# Editing a minibinder against phosphoserine phosphatase 1

An arginine stands on a helix of phosphoserine phosphatase 1 from Paracoccaceae, offering a binder two kinds of surface: a long, greasy stalk and a positively charged tip. Around it lie a second arginine, a pair of alanines and a loop with a proline among acidic residues. This was the site for a 65-residue helical minibinder. All structures and binding effects here were computed, not measured, and may be mistaken.

Target sequence, possibly one domain of the protein: MTQEYRQPVYHPPKGAADIMLIRHGESMPAKAGVDFPMKDGHGNPVLHPQGERQAVAVGERLKNSTFACIYVTKLQRTHQTAAPLLGHLGMQSVEDPDLHEVHLGDWDGGLYRIKAAQGDPAFDRMRETGEWGEIPGAETTAQFHGRVKRGLARVAAAHADERVAVFVHGGVIAAAMSIATGCGPFTFGGAANGSISRLVITGDQMAVRGFNDISHLEGL

Starting binder: GFESAEELLEEMAYELKNSPSEEDAREVFRRYLAEYVEDFGDDYNDADLEKMDRIFLEAMRENEE

Computed backbone of the complex, before any changes:
């Protein structure tokens, strides 16, 4: 009797949490001399109309999926982005206390975008060092990654053999990918607004299953 | 709501100890996490979160046996 060994179809390991990380939709623009609405020292803008369309597209793509839980952060753009999906599924979100965006210190309130457009020298230092703390008053990379790792571990522990959606931020997705792979802190920067990334966590093991999937956003 | 995070954590530990299954323990944990966020959301404390997570993980291990 000849035993055959087919190429396997991927299945998460027993006990794994299957996590979809969704970046919130585009938020309202920064304007020189005008701060965003603020919450706990964070810029807390609402979605731009384009971000609202991205939220609808996320909801449409995921409405036939089963989620044990849908997480958001304390920042309102994640709540707004989750709302269409929550409506389709008849679910309420759960706020995780650790997965909100990096504190940008002096550059919170929209100044980060203005500084980026202006090419502030701190961005060169950030690229060289991998350090969020190059921004005055910001969280250090170690502080930020520490709480993101804690939040991801919490979600994973609560959802063995379950799929969850987690509405988060670009910095959080980059941190999650860096934690999972050991790559530099900014290597996975730039996940698009409304994008879907996939992370499978089994105990202290993490596997990246996808990054920055925008197939539902085509034509927006 | 809870007067202090310590009170919340004590109640959560009690309910987790009495949970009949891993599924029930997860639901208890989710409910207390939501209450923590609601009651203390502007002033999250790393030590509280670490203790909350530790209590939950310990309860999950006990339900495995």
């Amino acid at each position: 009797m000849t035993q055959e060994y087919r190429q396997p179809v991927y299945h998460p390991p027993k006990g794994a949490a299957d996590i979809m990380l969704i970046r919130h939709g585009e938020s309202m623009p920064a304007k020189a001399g005008v701060d965003f609405p603020m919450k706990d020292g964070h810029g807390n803008p609402v979605l731009h109309p384009q971000g609202e369309r991205q939220a609808v597209a996320v909801g449409e793509r995921l409405k036939n999926s089963t989620f044990a839980c849908i997480y958001v952060t304390k920042l309102q753009r994640t709540h707004q982005t989750a709302a269409p999906l929550l409506g389709h599924l008849g679910m309420q979100s759960v706020e995780d206390p650790d997965l909100h965006e990096v504190h940008l210190g002096d550059w919170d309130g929209g100044l980060y975008r203005i500084k980026a457009a202006q090419g502030d020298p701190a961005f060169d230092r950030m690229r060289e060092t991998g350090e969020w703390g190059e921004i005055p008053g910001a969280e250090t990379t170690a502080q930020f990654h520490g709480r993101v790792k804690r939040g991801l571990a919490r979600v994973a522990a609560a959802h063995a053999d379950e799929r969850v959606a987690v509405f988060v931020h670009g910095g959080v997705i980059a941190a999650a990918m860096s934690i999972a792979t050991g790559c530099g802190p900014f290597t996975f920067g730039g996940a698009a607004n409304g994008s879907i990334s996939r992370l499978v966590i089994t105990g202290d093991q993490m596997a990246v299953r996808g990054f920055n999937d925008i197939s539902h956003l085509e034509g927006l | 709501g809870f007067e202090s995070a310590e009170e919340l954590l004590e109640e959560m530990a009690y309910e987790l100890k009495n949970s009949p299954s891993e599924e029930d323990a997860r639901e208890v944990f989710r409910r207390y996490l939501a209450e923590y966020v609601e009651d203390f959301g502007d002033d999250y404390n790393d030590a509280d979160l670490e203790k909350m997570d530790r209590i939950f993980l310990e309860a999950m291990r006990e339900n495995e046996e």

In the starting model, the binder's second helix reached the target's Pro97, Arg154 and Ala158. Its third helix presented acidic side chains to Arg150 and Arg154, and the loop between the two helices touched the target's Lys39, Glu95 and Pro97. Each mutant was compared with the template, meaning the best design up to that point. All mutations were in the binder.

## Leu33→Met and Tyr44→Phe

Leu33→Met with Tyr44→Phe was expected to hurt badly, and the starting design remained the template. Leu33, on the second helix, had rested against the target's Pro97 and Arg154. Tyr44, in the loop, had also lain on Pro97 while hydrogen-bonding to Glu95. Methionine is more flexible than leucine, and phenylalanine lacks tyrosine's hydroxyl. Either difference could have mattered, but the mutant could not be placed reliably on the target, so its new contacts were unknown.

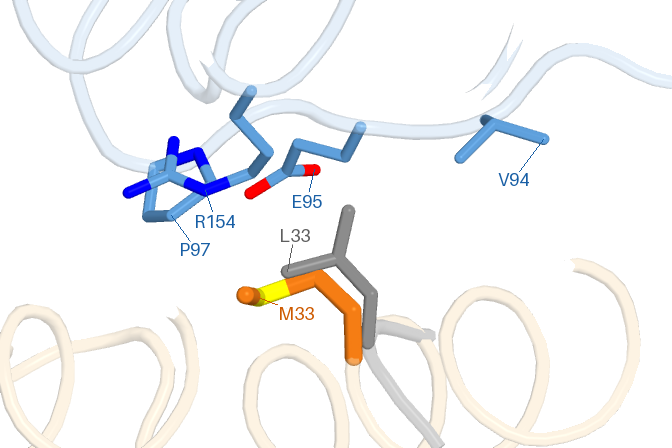
Leu33→Met near the target's Val94, Glu95, Pro97 and Arg154, with the old side chain in gray, the new one in orange and target residues in blue. The close-ups each come from a single predicted structure, whose polar contacts are dashed; the text follows the consensus of the predictions, so the two can differ.

## Asp53→Glu and Phe56→Trp

The mutant carrying Asp53→Glu and Phe56→Trp was far inferior by the score, had no dependable placement and was dropped. On the third helix, Asp53 had formed a salt bridge with the target's Arg154, and Phe56 had covered Ala157 and Ala158. Both mutations kept the chemistry but added size. Alanines leave a helix surface shallow, so there may have been little room for larger partners.

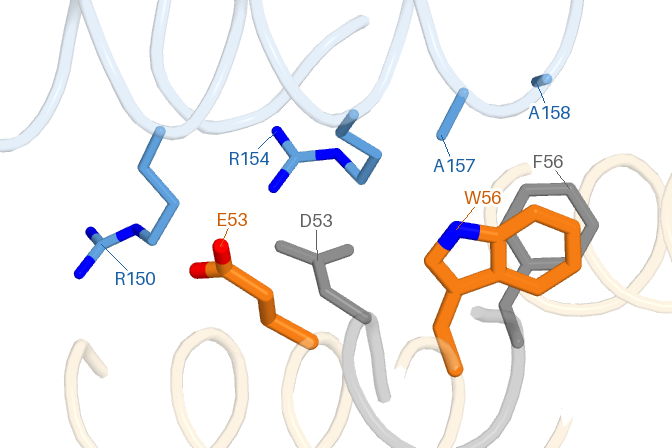
Asp53→Glu and Phe56→Trp beside the target's Arg150, Arg154, Ala157 and Ala158.

## Tyr14→Arg and Arg30→Val

Together, Tyr14→Arg and Arg30→Val were expected to help, and this mutant became the template. Position 14, on the first helix, had no lasting contact with the target in either form. Arg30, on the second, had leaned on the target's His159, whereas valine met Val94. The binder's Phe29 also gained contact with Ala158. A compact, nonpolar side chain may have let the helix settle better, though the two mutations were never separated.

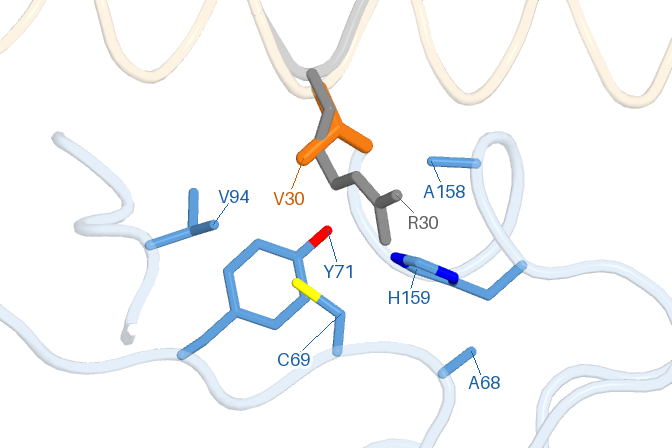
Arg30→Val among the target's Tyr71, Val94, Ala158 and His159.

## Glu7→Asp and Val37→Met

Pairing Glu7→Asp with Val37→Met left the score about level, so the template stayed. Position 7 remained clear of the target. Met37, on the second helix, touched the target's Glu95 and Pro97 just as valine had. Nearby, the binder's Leu33 and Ala34 picked up Val94, while Val30 lost it and Leu33 left Pro97. The gains and losses may simply have cancelled.

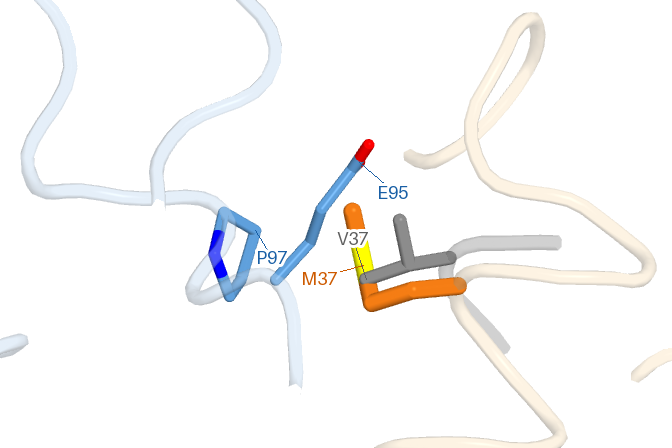
Val37→Met against the target's Glu95 and Pro97.

## Val37→Met and Met52→Ile

Combined with Met52→Ile, Val37→Met was inferior by the score, and neither was kept. Met37 again met Glu95 and Pro97, and the binder's Ala34 again replaced Val30 against Val94. This time Leu33 lost its contact with the target's Arg154, a possible cost. Position 52 did not engage the target before or after, so any effect of the isoleucine was probably indirect, through the binder's own packing.

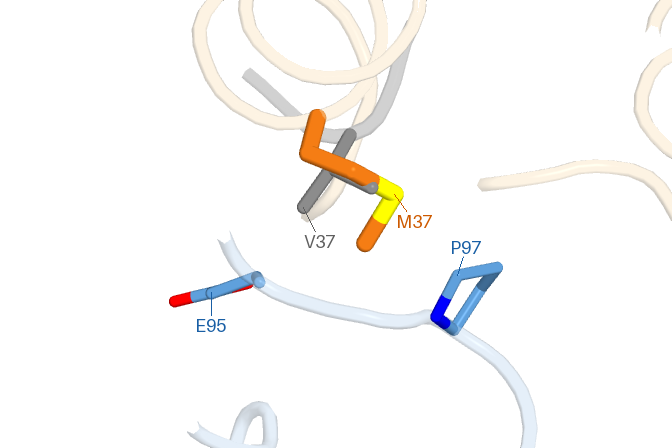
Val37→Met with the target's Glu95 and Pro97 alongside.

## Leu16→Phe and Asn45→Thr

A large setback was predicted for Leu16→Phe with Asn45→Thr, and the pair was discarded. Neither Leu16 on the first helix nor Asn45 in the loop had held a contact with the target, yet the mutant yielded no trustworthy complex. The contacts did not explain this. A disturbed binder fold was one possibility.

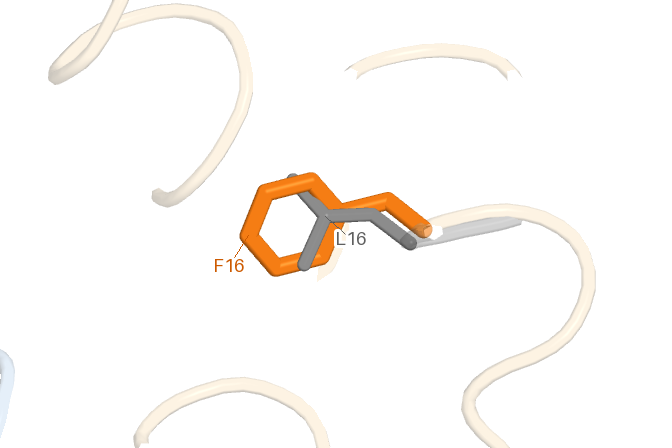
Leu16→Phe, overlaid on the template's pose, with no target residue near enough to draw.

## Asp42→Tyr and Tyr44→Val

Asp42→Tyr plus Tyr44→Val came out far inferior by the score, and the template held. The binder's Asp42 had formed a salt bridge with the target's Lys39, despite lying close to the like-charged Asp40. Tyr44 had rested on Pro97. The mutations removed both the charge and the ring at 44, and aromatic rings are good partners for proline. Either loss might explain why the binder's position became uncertain.

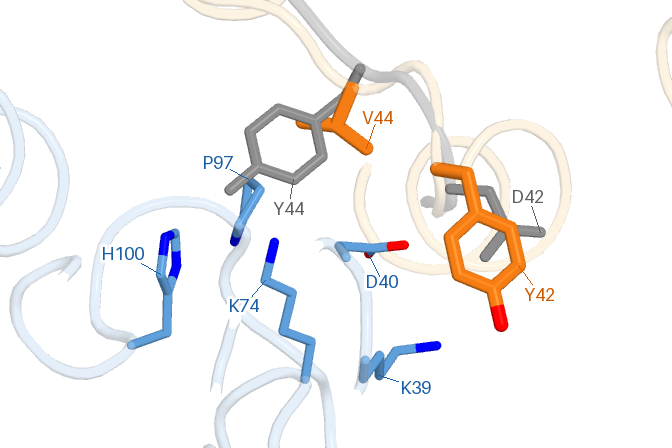
Asp42→Tyr and Tyr44→Val, overlaid on the template's pose near the target's Lys39, Asp40 and Pro97.

## Gly41→Lys and Tyr44→Phe

Gly41→Lys and Tyr44→Phe were jointly expected to hurt severely and were not carried forward. Gly41 had only grazed the target's Asp40, but glycine allows backbone turns that lysine makes less easily. Phenylalanine preserved the ring that had met Pro97, without its hydroxyl. No convincing complex emerged. Every mutant lacking Tyr44 had fared poorly so far, suggesting that the whole tyrosine mattered, although each carried a second mutation.

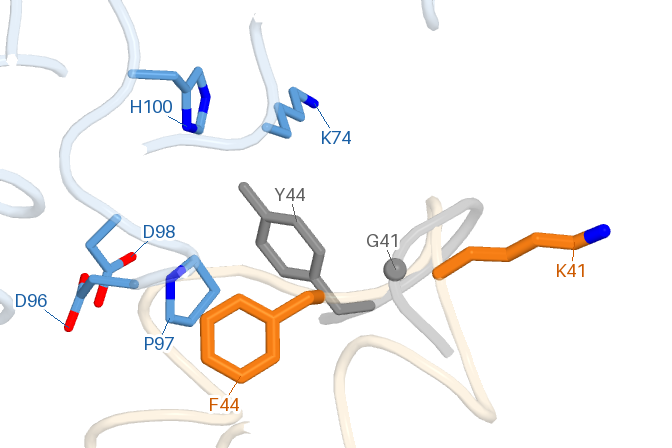
Gly41→Lys and Tyr44→Phe, overlaid on the template's pose near the target's Asp96, Pro97 and Asp98.

## Asp46→Glu and Met60→Leu

With Asp46→Glu and Met60→Leu, the design was superior by the score and took over as the template. Asp46, early in the third helix, had formed a salt bridge with the target's Arg150 while sitting near the negative Asp98. Glutamate kept the bridge, and in this model the close approach to Asp98 was gone. Farther along, Leu60 brushed Ala157, where methionine had made no regular contact. Reduced repulsion or the small nonpolar contact could have supplied the gain.

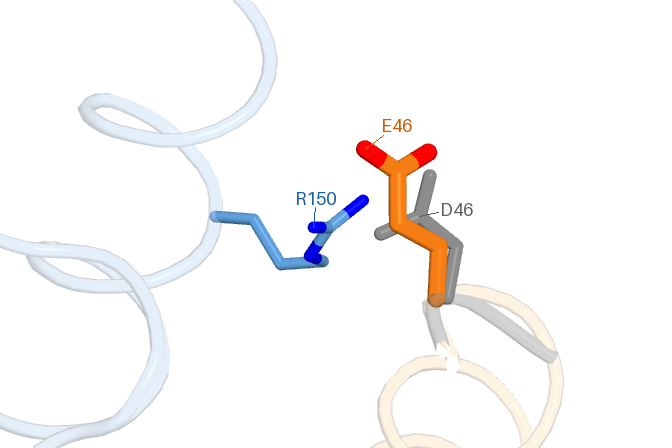
Asp46→Glu facing the target's Arg150.

## Leu33→Ala and Asp53→Tyr

Leu33→Ala alongside Asp53→Tyr was expected to hurt greatly, leaving the template unchanged. Both original residues had touched the target's Arg154: Leu33 through nonpolar contact, shared with Pro97, and Asp53 through a salt bridge. Alanine removed most of the leucine's bulk, and tyrosine replaced the charge with a large ring. The arginine presumably lost both kinds of partner, though the complex was too uncertain to show it.

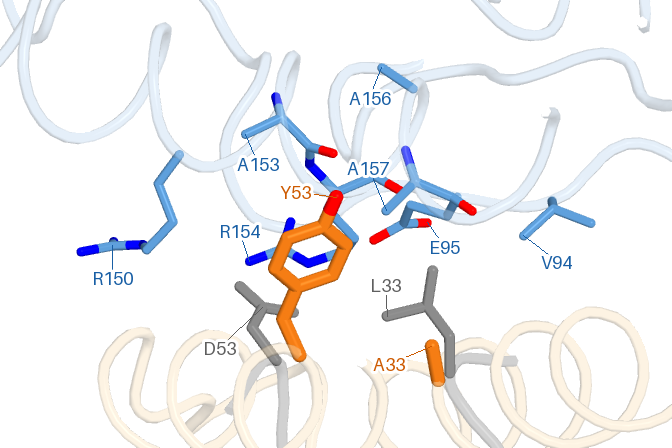
Leu33→Ala and Asp53→Tyr, overlaid on the template's pose near the target's Val94, Arg150, Arg154 and Ala157.

## Leu33→Val and Glu46→Ala

The score put Leu33→Val with Glu46→Ala far below the template, and the mutant, which had no reliable docking position, was set aside. Valine is shorter than leucine and may not have spanned the target's Pro97 and Arg154. Alanine could not reproduce Glu46's salt bridge to Arg150. Which loss cost more was unresolved.

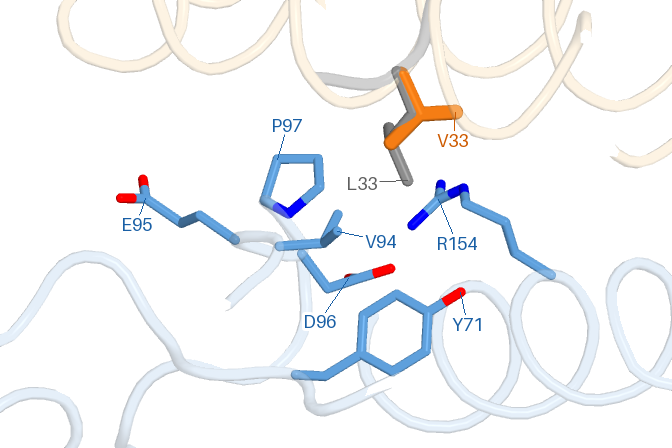
Leu33→Val, overlaid on the template's pose beside the target's Val94, Pro97 and Arg154.

## Glu46→Asn and Glu50→Pro

Changing Glu46→Asn and Glu50→Pro gave a markedly inferior mutant by the score, and it went no further. Both glutamates had formed salt bridges with the target's Arg150, and neither replacement was charged. Proline within a helix also removes a backbone hydrogen bond and tends to cause a kink. Lost charge, a distorted helix or both may have left the model unable to seat the binder.

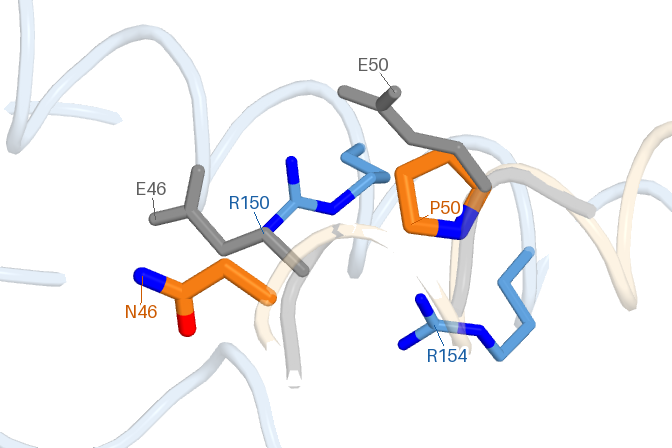
Glu46→Asn and Glu50→Pro, overlaid on the template's pose opposite the target's Arg150 and Arg154.

## Tyr36→Phe and Val37→Met

Tyr36→Phe with Val37→Met was expected to help, and both entered the template. Position 36 stayed off the target. Val37 by now touched only Glu95, and the longer methionine reached Pro97 as well. The binder's Leu33 and Ala34 gained Val94, and Arg26 gained Ala160. In exchange, Leu33 left Pro97, and Glu46 no longer lay snugly against Arg150, although their salt bridge survived.

Val37→Met had now appeared in a neutral, an inferior and a superior mutant. Its value seemed to depend on the surrounding sequence, perhaps including how Phe36 sat within the binder.

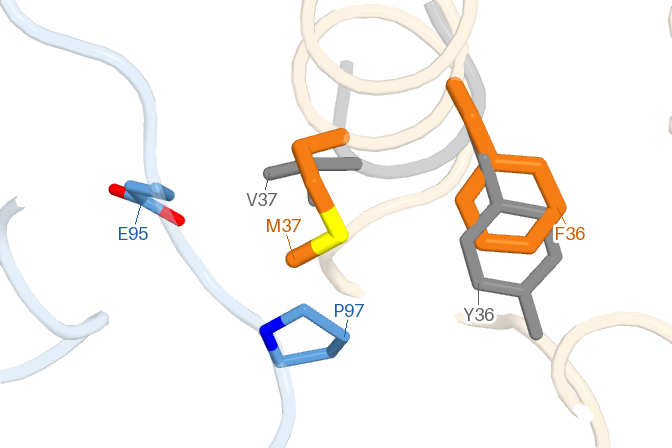
Tyr36→Phe and Val37→Met near the target's Glu95 and Pro97.

## Leu57→Tyr and Arg61→Lys

A steep drop in the score followed Leu57→Tyr with Arg61→Lys, so the template stood. Leu57, on the third helix, had made glancing contact with the target's Ala157, and Arg61 had stayed clear of the interface. The mutant could not be positioned with confidence. Lysine preserved the charge at 61, which made the bulky tyrosine the likelier cause.

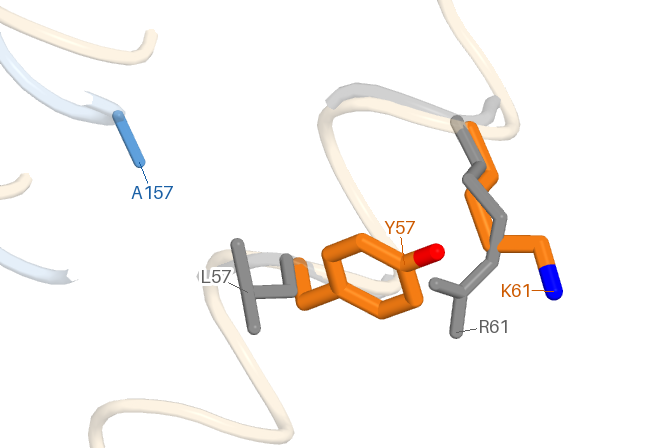
Leu57→Tyr and Arg61→Lys, overlaid on the template's pose near the target's Ala157.

## Leu33→Met and Leu57→Tyr

Leu33→Met paired with Leu57→Tyr was also expected to hurt heavily and was rejected. In this template, Leu33 lay against the target's Val94 and Arg154, while Leu57 skimmed Ala157. No credible complex showed what their replacements did. Both mutations had already appeared in poorly scoring mutants, so neither could be singled out.

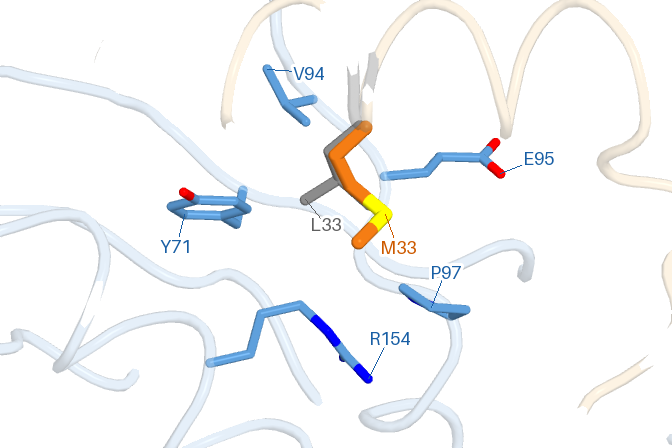
Leu33→Met, overlaid on the template's pose among the target's Tyr71, Val94, Pro97 and Arg154.

## Lys17→Arg and Leu57→Tyr

By the score, Lys17→Arg with Leu57→Tyr was far inferior, and the template was retained. Lys17, on the first helix, had not engaged the target, and arginine was a conservative replacement. Once more the binder's placement was unresolved. Tyr57 had now scored poorly with three different partners, suggesting that its ring crowded either the target's Ala157 or the binder's own helices.

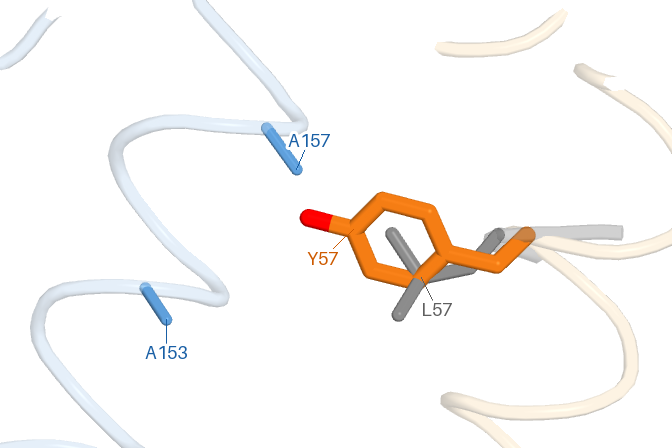
Leu57→Tyr, overlaid on the template's pose next to the target's Ala153 and Ala157.

## Glu15→Gln and Pro20→Lys

Glu15→Gln and Pro20→Lys were expected to make little difference and were not adopted. Position 15 on the first helix and position 20 in the following loop stayed away from the target in both designs. The binder's Arg26 lost its contact with Ala160 at no evident cost, hinting that this contact was peripheral.

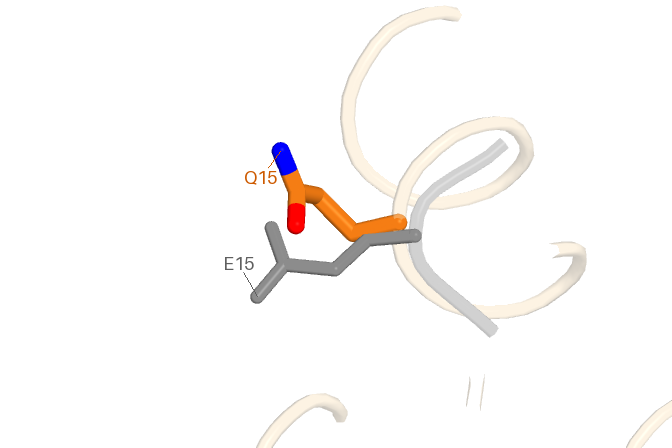
Glu15→Gln, with no target residue within drawing distance.

## What this target wanted from a binder

The best design carried Tyr14→Arg, Arg30→Val, Tyr36→Phe, Val37→Met, Asp46→Glu and Met60→Leu. It was far superior to the start by the score, and its interface was predicted with confidence.

Final binder: GFESAEELLEEMARELKNSPSEEDAREVFVRYLAEFMEDFGDDYNEADLEKMDRIFLEALRENEE

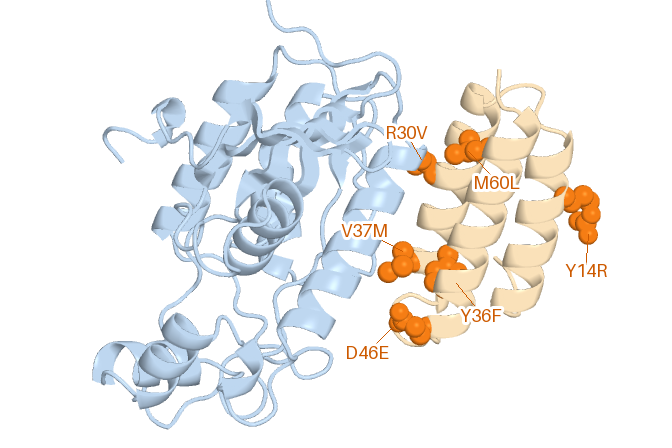
The final complex, with the target in pale blue, the binder in pale orange and side chains that differ from the start as orange spheres.

The predictions favored acidic partners for the target's positive charges: the binder's Glu46 and Glu50 for Arg150, Asp53 for Arg154, and Asp42 for Lys39. Some repulsion was tolerated, since Asp42 remained near the target's Asp40, and Glu46 lay near Asp98 in the final model.

They also favored nonpolar cover around those salt bridges. The binder's Phe29, Leu33 and Leu49 surrounded Arg154, while Leu33 and Ala34 met Val94. Met37, Tyr44 and Leu49 gathered around Pro97, with Tyr44 also hydrogen-bonding to its backbone. Phe56 covered Ala157 and Ala158, and Arg26 donated a hydrogen bond to the backbone of Ala157. Valine at 30 belonged to a favored pair, although it had no target contact in the final model.

Because mutations came in pairs, the warnings were inferences. The predictions went against mutants that replaced Leu33 or Tyr44, even with close relatives, or removed the acids facing the arginines. They also went against larger side chains at 53, 56 and 57 and a proline in the third helix. Overall, they favored keeping the salt bridges and the close-fitting nonpolar center intact while adjusting the residues around them.